Antibody edits against the small subunit of acetolactate synthase 2

The target, from the gammaproteobacterial acetolactate synthase 2 small subunit: MKHTLFIVAKQRPEVLERLLRVTRHRGFSIINMQVHLNDEGLIEVNMQVQSARAVTLLSNQLDKLIDVTCCEVLNNANSAHCANE

The starting antibody Fv: VH: EVQLQESGPSLVKPSQTLSLTCSVTGDSITLNYWSWIRKFPGNKLEYMGYISTDGDAYYHPSLKSRISITRDTSKNQHYLQLSSVTTEDTATYYCANAMRRYWGEGTLVTVSA VL: DIVLTQSPATLSVTPGDSVSLSCRASQSISRSLHWYQQKSHESPRLLIKYGTIRESGIPSRFSGSGSGTDFTLSINSVETEDFGMYFCQQSQNLPYTFGGGTKLEIK

The two are predicted to dock like this:
């Protein structure tokens, strides 16, 4: 099952490593990942993942990471919400 | 939780320097980017610039010769200075955080002889 | 500079109507389009970020759609507190720019 996640985080040296580590530990394969550092010190991540596991296992864990301010699964157009940090 | 408050004079004469303070509570100004935005009569909004977590500033190119954004980390405040003002600088001035989730209340500055 | 064109300039409606507000960018801004509401004598309020993502605390009757150059803010069943100005803003390229606004007013 493929899913696209949109993640926004404050830029810290370790934040991308943490995103990748959580994704690996939750059993998700990354198919595609695009990272953009915007001009206000936020990283904007588009990440396509694949797993037999429920995507909420990944999105809920990513949402709890320090410095992550938004984590949304983009396949639900009417209920997309950023995590409140 | 995060609150921003602009302060400074409401009336400035042409050719003088406009100086405003943004006081921040509920967050450390060294941990975020902080912006200045102004709204002209007629509802036109202009993004003026920001100060980064490291204290570096960005300025709108049309203002670059006249604008300064600075901070005092011990007071948790950041500042806008706009030199050589004209009546075209009359506007409501706002400070805001990154992504403009939190805004100050705004302060009207009138430039008039 | 990226120009954002909002239409219509004014939209007169009765409470309970559903409306759509348009914002068009002069070049692609991907998802970097944000919507604000501003009522008289108030500060702007962030409604929608990144084209489609509703800010925390914003009622579900507000929704955003679009990417690239064409973006829409939709309000299902307008309420009396929704009247005011609506602005779009892009954060793809500096200088960041705002649209000219749409005034939502009671008919």
């Amino acid at each position: 099952m493929k899913h696209t996640l949109f993640i926004v985080a404050k830029q810290r040296p370790e934040v991308l490593e943490r995103l990748l580590r959580v994704t690996r530990h939750r059993g998700f394969s990354i198919i595609n990942m695009q990272v953009h550092l915007n001009d206000e010190g936020l990283i904007e991540v588009n990440m396509q993942v694949q797993s037999a596991r429920a995507v909420t296992l990944l999105s809920n864990q990513l949402d709890k990471l320090i410095d992550v301010t938004c984590c949304e699964v983009l396949n639900n157009a009417n209920s997309a919400h950023c995590a409140n940090e | 939780e995060v609150q921003l408050q602009e302060s400074g004079p409401s009336l400035v004469k042409p050719s003088q320097t406009l100086s405003l303070t943004c006081s921040v509570t509920g967050d450390s100004i060294t941990l975020n980017y902080w912006s200045w935005i102004r709204k002209f009569p007629g509802n036109k909004l202009e993004y003026m610039g920001y100060i980064s977590t490291d204290g570096d500033a960005y300025y709108h190119p049309s203002l670059k010769s006249r604008i300064s954004i600075t901070r005092d980390t011990s007071k948790n405040q950041h500042y806008l200075q706009l030199s050589s003002v004209t009546t075209e600088d009359t506007a409501t001035y706002y400070c805001a955080n990154a992504m403009r989730r939190y805004w100050g209340e705004g302060t009207l500055v009138t430039v008039s002889a | 500079d990226i120009v954002l064109t909002q239409s219509p300039a004014t939209l007169s409606v009765t409470p309970g109507d559903s409306v759509s507000l348009s914002c068009r960018a002069s070049q692609s801004i991907s998802r970097s389009l944000h919507w604000y509401q501003q009522k008289s004598h108030e500060s702007p309020r962030l409604l929608i970020k990144y084209g489609t993502i509703r800010e925390s605390g914003i009622p579900s009757r507000f929704s955003g759609s679009g990417s690239g150059t064409d973006f829409t803010l939709s309000i299902n069943s307008v309420e009396t507190e929704d009247f005011g100005m609506y602005f779009c803003q892009q954060s793809q390229n500096l200088p960041y720019t705002f649209g000219g606004g749409t005034k939502l007013e009671i008919k």

Antibody residues are marked HC (heavy chain) or LC (light chain), and unmarked residues are the target's. Numbering runs sequentially along each chain. The site joins an acidic loop, bearing Asp39 and Glu40, to strands carrying hydrophobic Phe6, Val8 and Leu42 and charged Lys10, Glu44 and Glu72. All structures and outcomes are computed, not measured. Each candidate is made from the baseline, the best design so far.

Where does predicted binding rank against the baseline with glutamate in place of HC Tyr33, serine in place of HC Arg101, methionine in place of LC Ile53 and aspartate in place of LC Tyr96?

Result: Far below. No reliable pose emerges. Both tyrosines originally rest against Glu40, so acids there may repel it, although no edit is isolated.

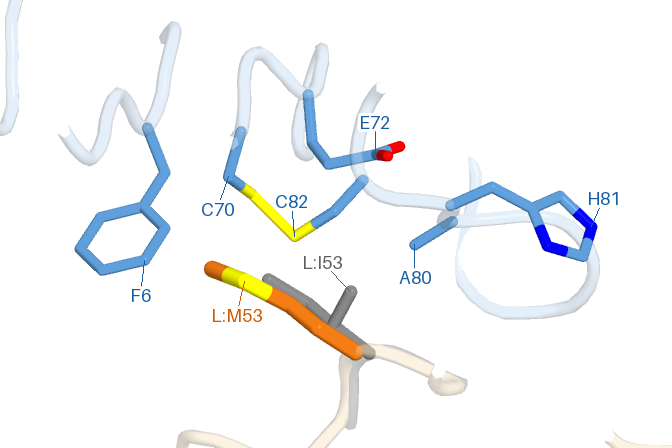
Methionine in place of LC Ile53, overlaid on the earlier pose near Phe6 and Glu72, with the old side chain gray, the new orange and target residues blue. Throughout, dashed lines are the polar contacts of just the one model drawn; a bond that most other predictions lack is treated as absent in the text.

What is the verdict on arginine in place of LC Ser32: tighter, looser or the same?

Result: Much tighter, as modelled. Serine only grazes Glu44, whereas arginine forms a salt bridge with it and lies against His36. Length and positive charge appear to suit this gap. The edit enters the baseline.

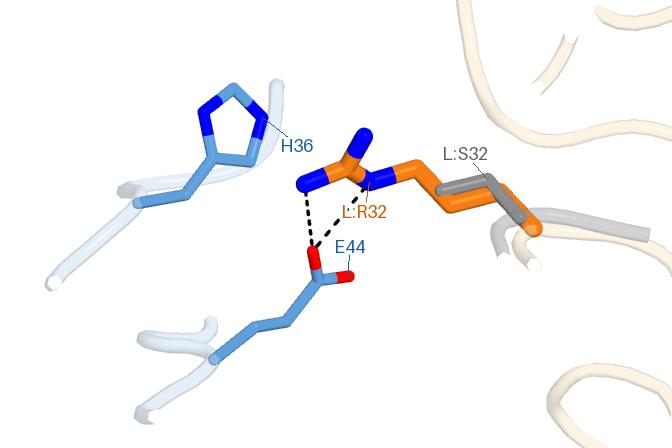
Arginine in place of LC Ser32, with His36 and Glu44.

Is predicted binding better with leucine in place of LC Tyr96?

Result: No, it is worse. Leucine still meets Glu40, but HC Ala98 loses its packing with Glu40, as does LC Arg31 with Leu74. The smaller side chain may support the surrounding interface less well.

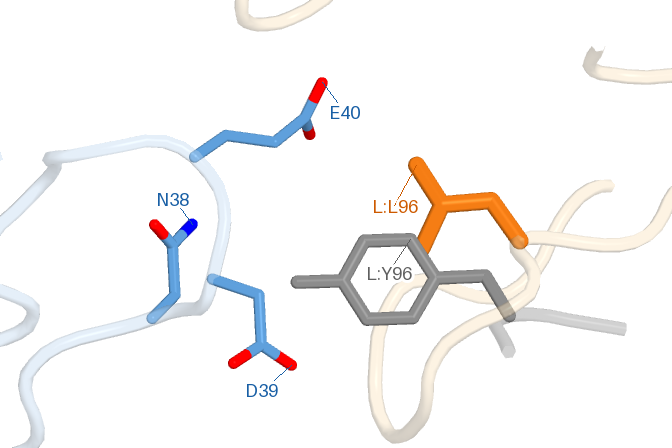
Leucine in place of LC Tyr96, with Asn38, Asp39 and Glu40.

How does a candidate rank with histidine in place of LC Lys49, asparagine in place of both LC Arg54 and LC Ser56, and arginine in place of LC Tyr96?

Result: About level in predicted binding, so the baseline stays. LC Arg96 keeps the Glu40 packing, adds a salt bridge there and hydrogen-bonds to the Asn38 backbone. LC His49 reaches Cys82 as well as Cys70. The pose shifts, and the added contacts do not explain the unchanged outcome.

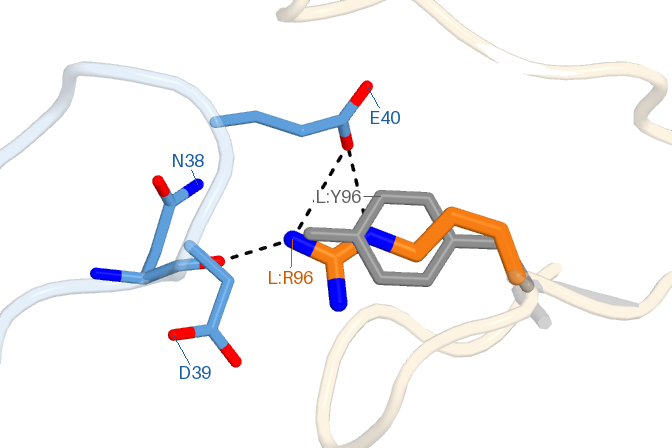
Arginine in place of LC Tyr96, with Asn38 and Glu40.

Is binding tighter, looser or the same with glutamate in place of HC Tyr50, serine in place of LC Tyr50, tryptophan in place of LC Ile53 and arginine in place of LC Ser56?

Result: Much looser in prediction, with no dependable pose. In the baseline, LC Tyr50 covers Phe6 and Val8, and HC Tyr50 hydrogen-bonds to the Asp39 backbone. Removing both rings and putting an acid beside the acidic loop probably contribute.

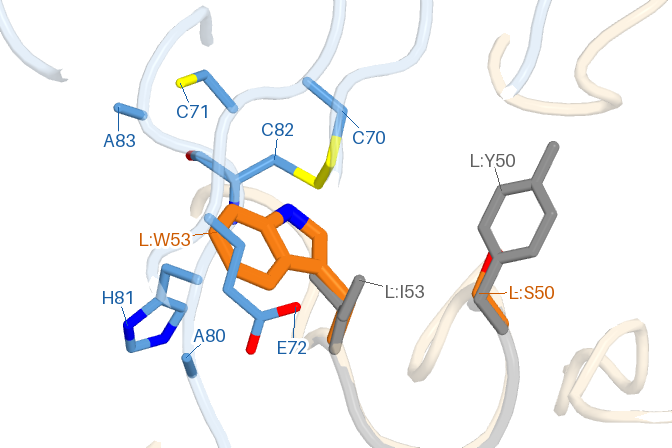
LC Trp53 and LC Ser50, overlaid on the earlier pose near Cys70, Glu72 and Cys82.

Does binding improve with aspartate in place of HC Leu31, threonine in place of HC Tyr33, glycine in place of HC Ala98 and serine in place of LC Arg54?

Result: No, it is predicted to be far worse. Threonine gains a hydrogen bond to the Glu40 backbone but lacks tyrosine's Gly41 contact. Glycine scarcely reaches Glu40, and HC Asn32 loses its bond to Lys10. Together, these losses may outweigh the gain.

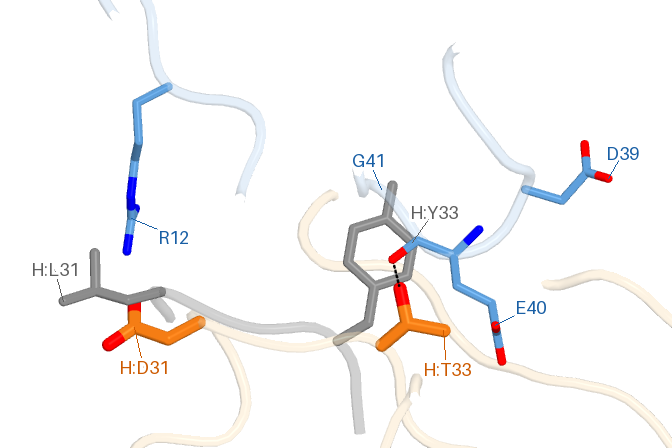
HC Thr33 and HC Asp31, with Arg12, Glu40 and Gly41.

Where does modelled binding stand with leucine in place of HC Tyr50, arginine in place of both LC Tyr50 and LC Ile53, and valine in place of LC Leu94?

Result: Far below the baseline. The antibody cannot be placed confidently. Both arginines replace side chains lying against Phe6, where charge may be a poor substitute for hydrophobic packing.

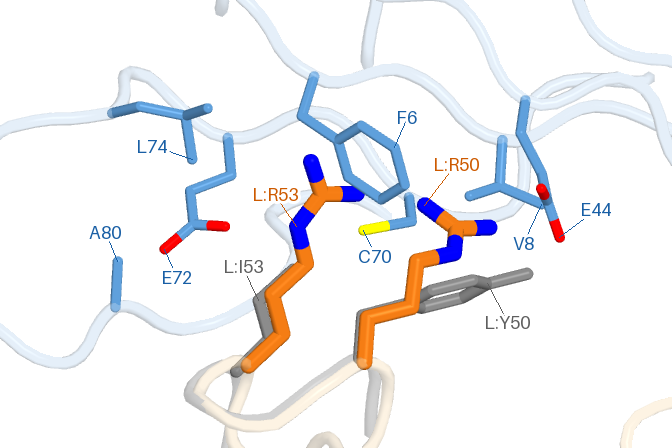
LC Arg50 and LC Arg53, overlaid on the earlier pose near Phe6, Val8 and Glu72.

What is the verdict on glycine in place of HC Ser35, arginine in place of LC Lys49, valine in place of LC Arg54 and leucine in place of LC Tyr96?

Result: Much looser predicted binding. The pose shifts, and LC Arg49 trades Cys70 packing for a hydrogen bond to the Thr69 backbone. Glycine lacks serine's faint Glu40 contact. HC Ala98 stops packing against Glu40, as it does with the leucine edit alone.

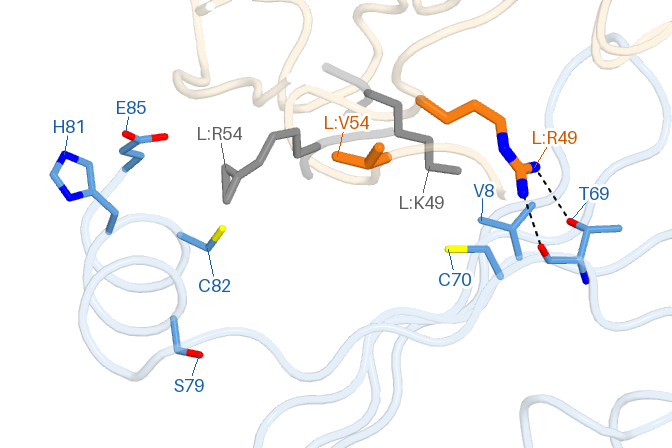
LC Arg49 and LC Val54, with Thr69, Cys70 and Cys82.

Is binding better with isoleucine in place of HC Leu31, glycine in place of both HC Tyr50 and LC Arg31, and asparagine in place of LC Tyr96?

Result: No, it is computed to be far worse, and the pose is uncertain. The baseline tyrosines flank Glu40, while LC Arg31 leans on Phe6 and Leu74. Shrinking them plausibly removes support from both parts of the site.

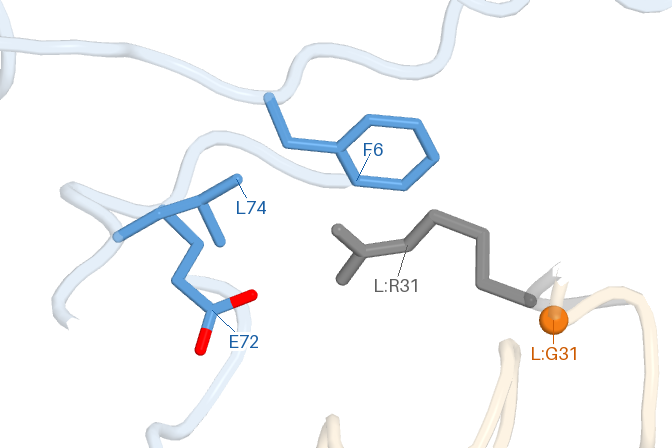
Glycine in place of LC Arg31, overlaid on the earlier pose near Phe6 and Leu74.

How does predicted binding rank with tryptophan in place of HC Asn32, valine in place of HC Tyr50, phenylalanine in place of HC Met99 and glutamine in place of LC Arg54?

Result: Far below the baseline. In a shifted pose, both new rings meet Phe6, replacing contacts with Lys10 and Leu42. The hydrogen bonds from HC Tyr50 to Asp39 and HC Tyr47 to Glu40 disappear. New strand packing apparently cannot make up for lost loop contacts.

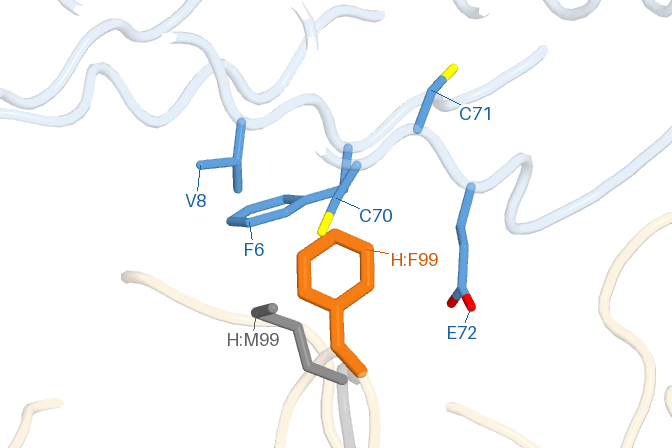
Phenylalanine in place of HC Met99 near Phe6 and Val8, with the old binder overlaid on the new pose.

Is binding tighter, looser or the same with lysine in place of HC Tyr33?

Result: Much looser, as modelled, with no trustworthy pose. Tyrosine lies against Glu40 and Gly41. Lysine could complement the loop's charge, so the loss suggests that the broad ring matters more here.

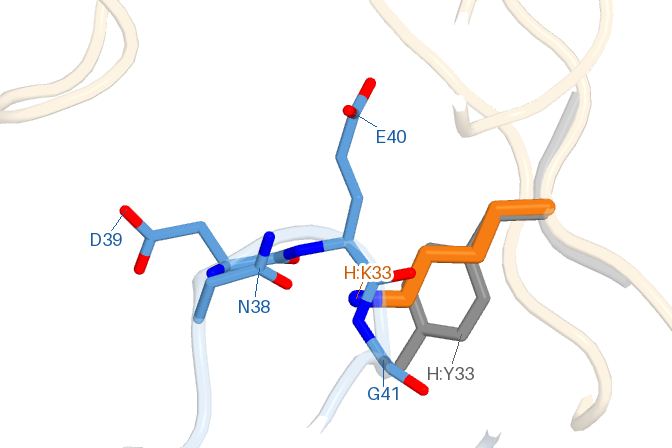
Lysine in place of HC Tyr33, overlaid on the earlier pose near Glu40 and Gly41.

Does binding improve with glutamine in place of HC Leu31, glutamate in place of LC Lys49, arginine in place of LC Thr52 and glycine in place of LC Glu55?

Result: Yes, predicted binding is better. HC Gln31 hydrogen-bonds to Arg12 and, through its backbone, to Lys10, both of which leucine only brushes. LC Arg52 forms a salt bridge with Glu72 from a previously idle position. LC Glu49 meets Cys82 instead of Cys70, and LC Gly55 makes no lasting contact.

The pose shifts, and HC Met99, HC Arg101 and HC Tyr102 gain contacts with Glu40, Thr69 and Asn84 respectively, while losses include the bond from HC Asn32 to Lys10. No edit can be credited alone, and all four enter the baseline.

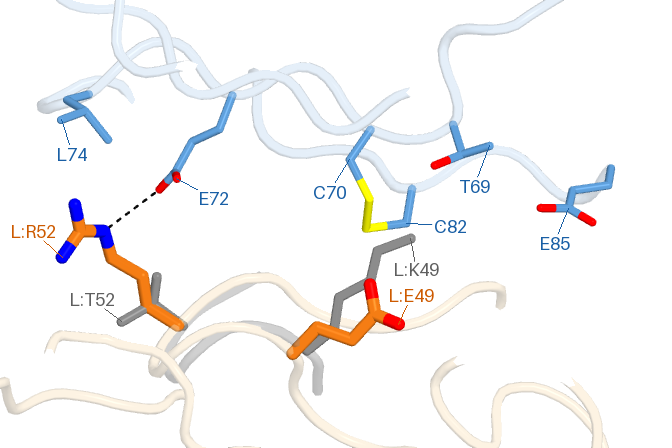
LC Glu49 and LC Arg52, with Cys70, Glu72 and Cys82.

Where does predicted binding rank with phenylalanine in place of HC Arg100?

Result: Far below the baseline. The salt bridge to Glu40 gives way to a glancing touch, and HC Ala98 loses its packing there. Gains at Arg12 and Thr69 do not compensate, suggesting that this charge pair is an anchor.

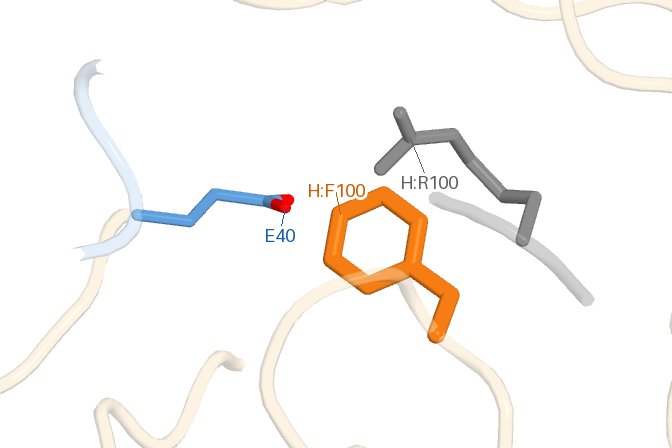
Phenylalanine in place of HC Arg100, with Glu40.

What is the verdict on leucine in place of HC Gln31, aspartate in place of HC Ala98, tyrosine in place of LC Arg32 and threonine in place of LC Arg52?

Result: Much looser in prediction, with no reliable pose. The edits remove side chains that pair with Arg12, Glu44 and Glu72 and put an acid where alanine meets Glu40. Any of these could contribute.

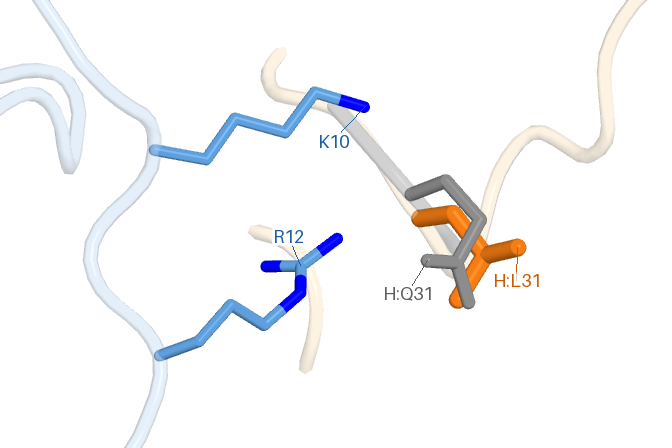
Leucine in place of HC Gln31, overlaid on the earlier pose near Lys10 and Arg12.

Is predicted binding better with phenylalanine in place of LC Ile53?

Result: No, it is worse. The ring keeps Phe6, Glu72 and Cys82 but exchanges Ala80 and His81 for Leu74. Although LC Arg54 gains contacts nearby, LC Arg31 and LC Arg52 lose their salt bridges to Glu72. Extra bulk may disturb those pairings.

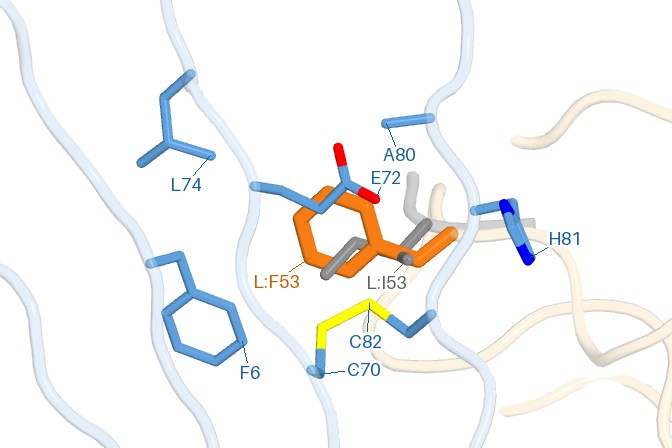
Phenylalanine in place of LC Ile53, with Phe6, Glu72 and Leu74.

How does modelled binding rank with aspartate in place of HC Ser35?

Result: Below the baseline. Serine only skims Glu40, whereas aspartate brings a like charge close to it. Repulsion is the likely cost.

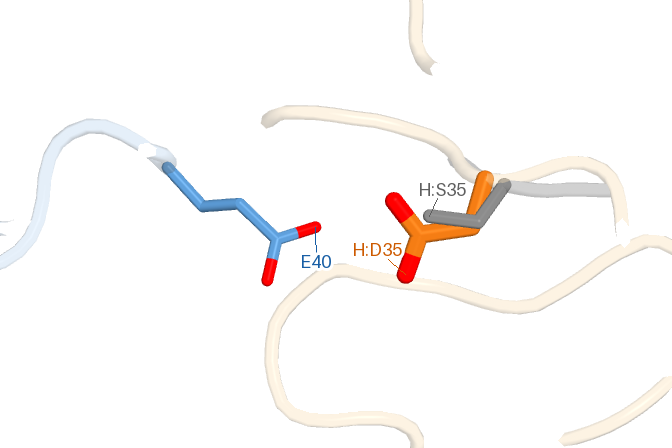
Aspartate in place of HC Ser35, with Glu40.

Is binding tighter, looser or the same with phenylalanine in place of HC Ala98, glutamine in place of HC Arg100, lysine in place of LC Arg31 and methionine in place of LC Tyr50?

Result: Much looser, as computed, and the pose is unresolved. Glutamine cannot keep the Glu40 salt bridge, phenylalanine may crowd that loop, and methionine lacks tyrosine's hydroxyl for bonding to Glu44. Their separate effects are unknown.

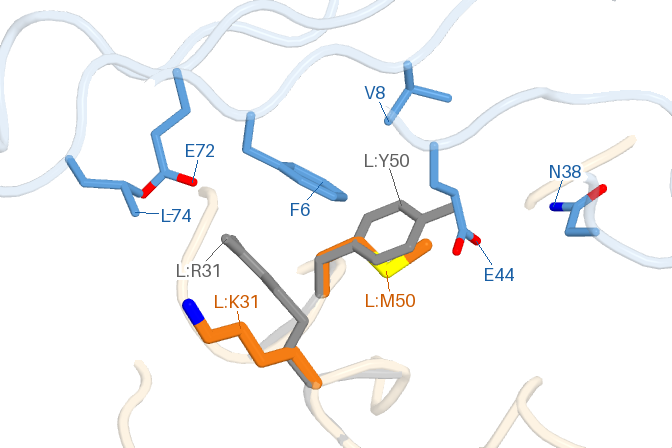
LC Met50 and LC Lys31, overlaid on the earlier pose near Phe6, Glu44 and Glu72.

The best design overall: VH: EVQLQESGPSLVKPSQTLSLTCSVTGDSITQNYWSWIRKFPGNKLEYMGYISTDGDAYYHPSLKSRISITRDTSKNQHYLQLSSVTTEDTATYYCANAMRRYWGEGTLVTVSA VL: DIVLTQSPATLSVTPGDSVSLSCRASQSISRRLHWYQQKSHESPRLLIEYGRIRGSGIPSRFSGSGSGTDFTLSINSVETEDFGMYFCQQSQNLPYTFGGGTKLEIK

It carries HC Gln31, LC Arg32, LC Glu49, LC Arg52 and LC Gly55. Its predicted binding is far better than the starting design's, with moderate confidence in the interface.

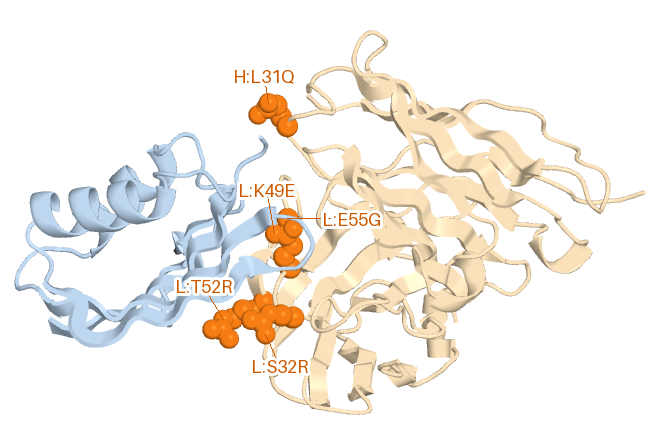
The whole final complex, with the target pale blue, the binder pale orange and side chains that differ from the start as orange spheres.

The predictions favor surrounding the Glu40 loop with a positive charge at HC Arg100 and rings at HC Tyr33 and LC Tyr96, although arginine at the latter is tolerated alongside other edits. On the strands, they favor the long, positive LC Arg32 facing Glu44 and the compact, hydrophobic LC Ile53 against Phe6.

Combined edits give weaker support for HC Tyr50 and small HC Ala98 at the loop, LC Tyr50 over Phe6 and Val8, polar HC Gln31 near Lys10 and Arg12, and LC Arg31 and LC Arg52 beside Glu72. The predictions disfavor acids near Glu40, stripping away the interface tyrosines, and added bulk that costs salt bridges.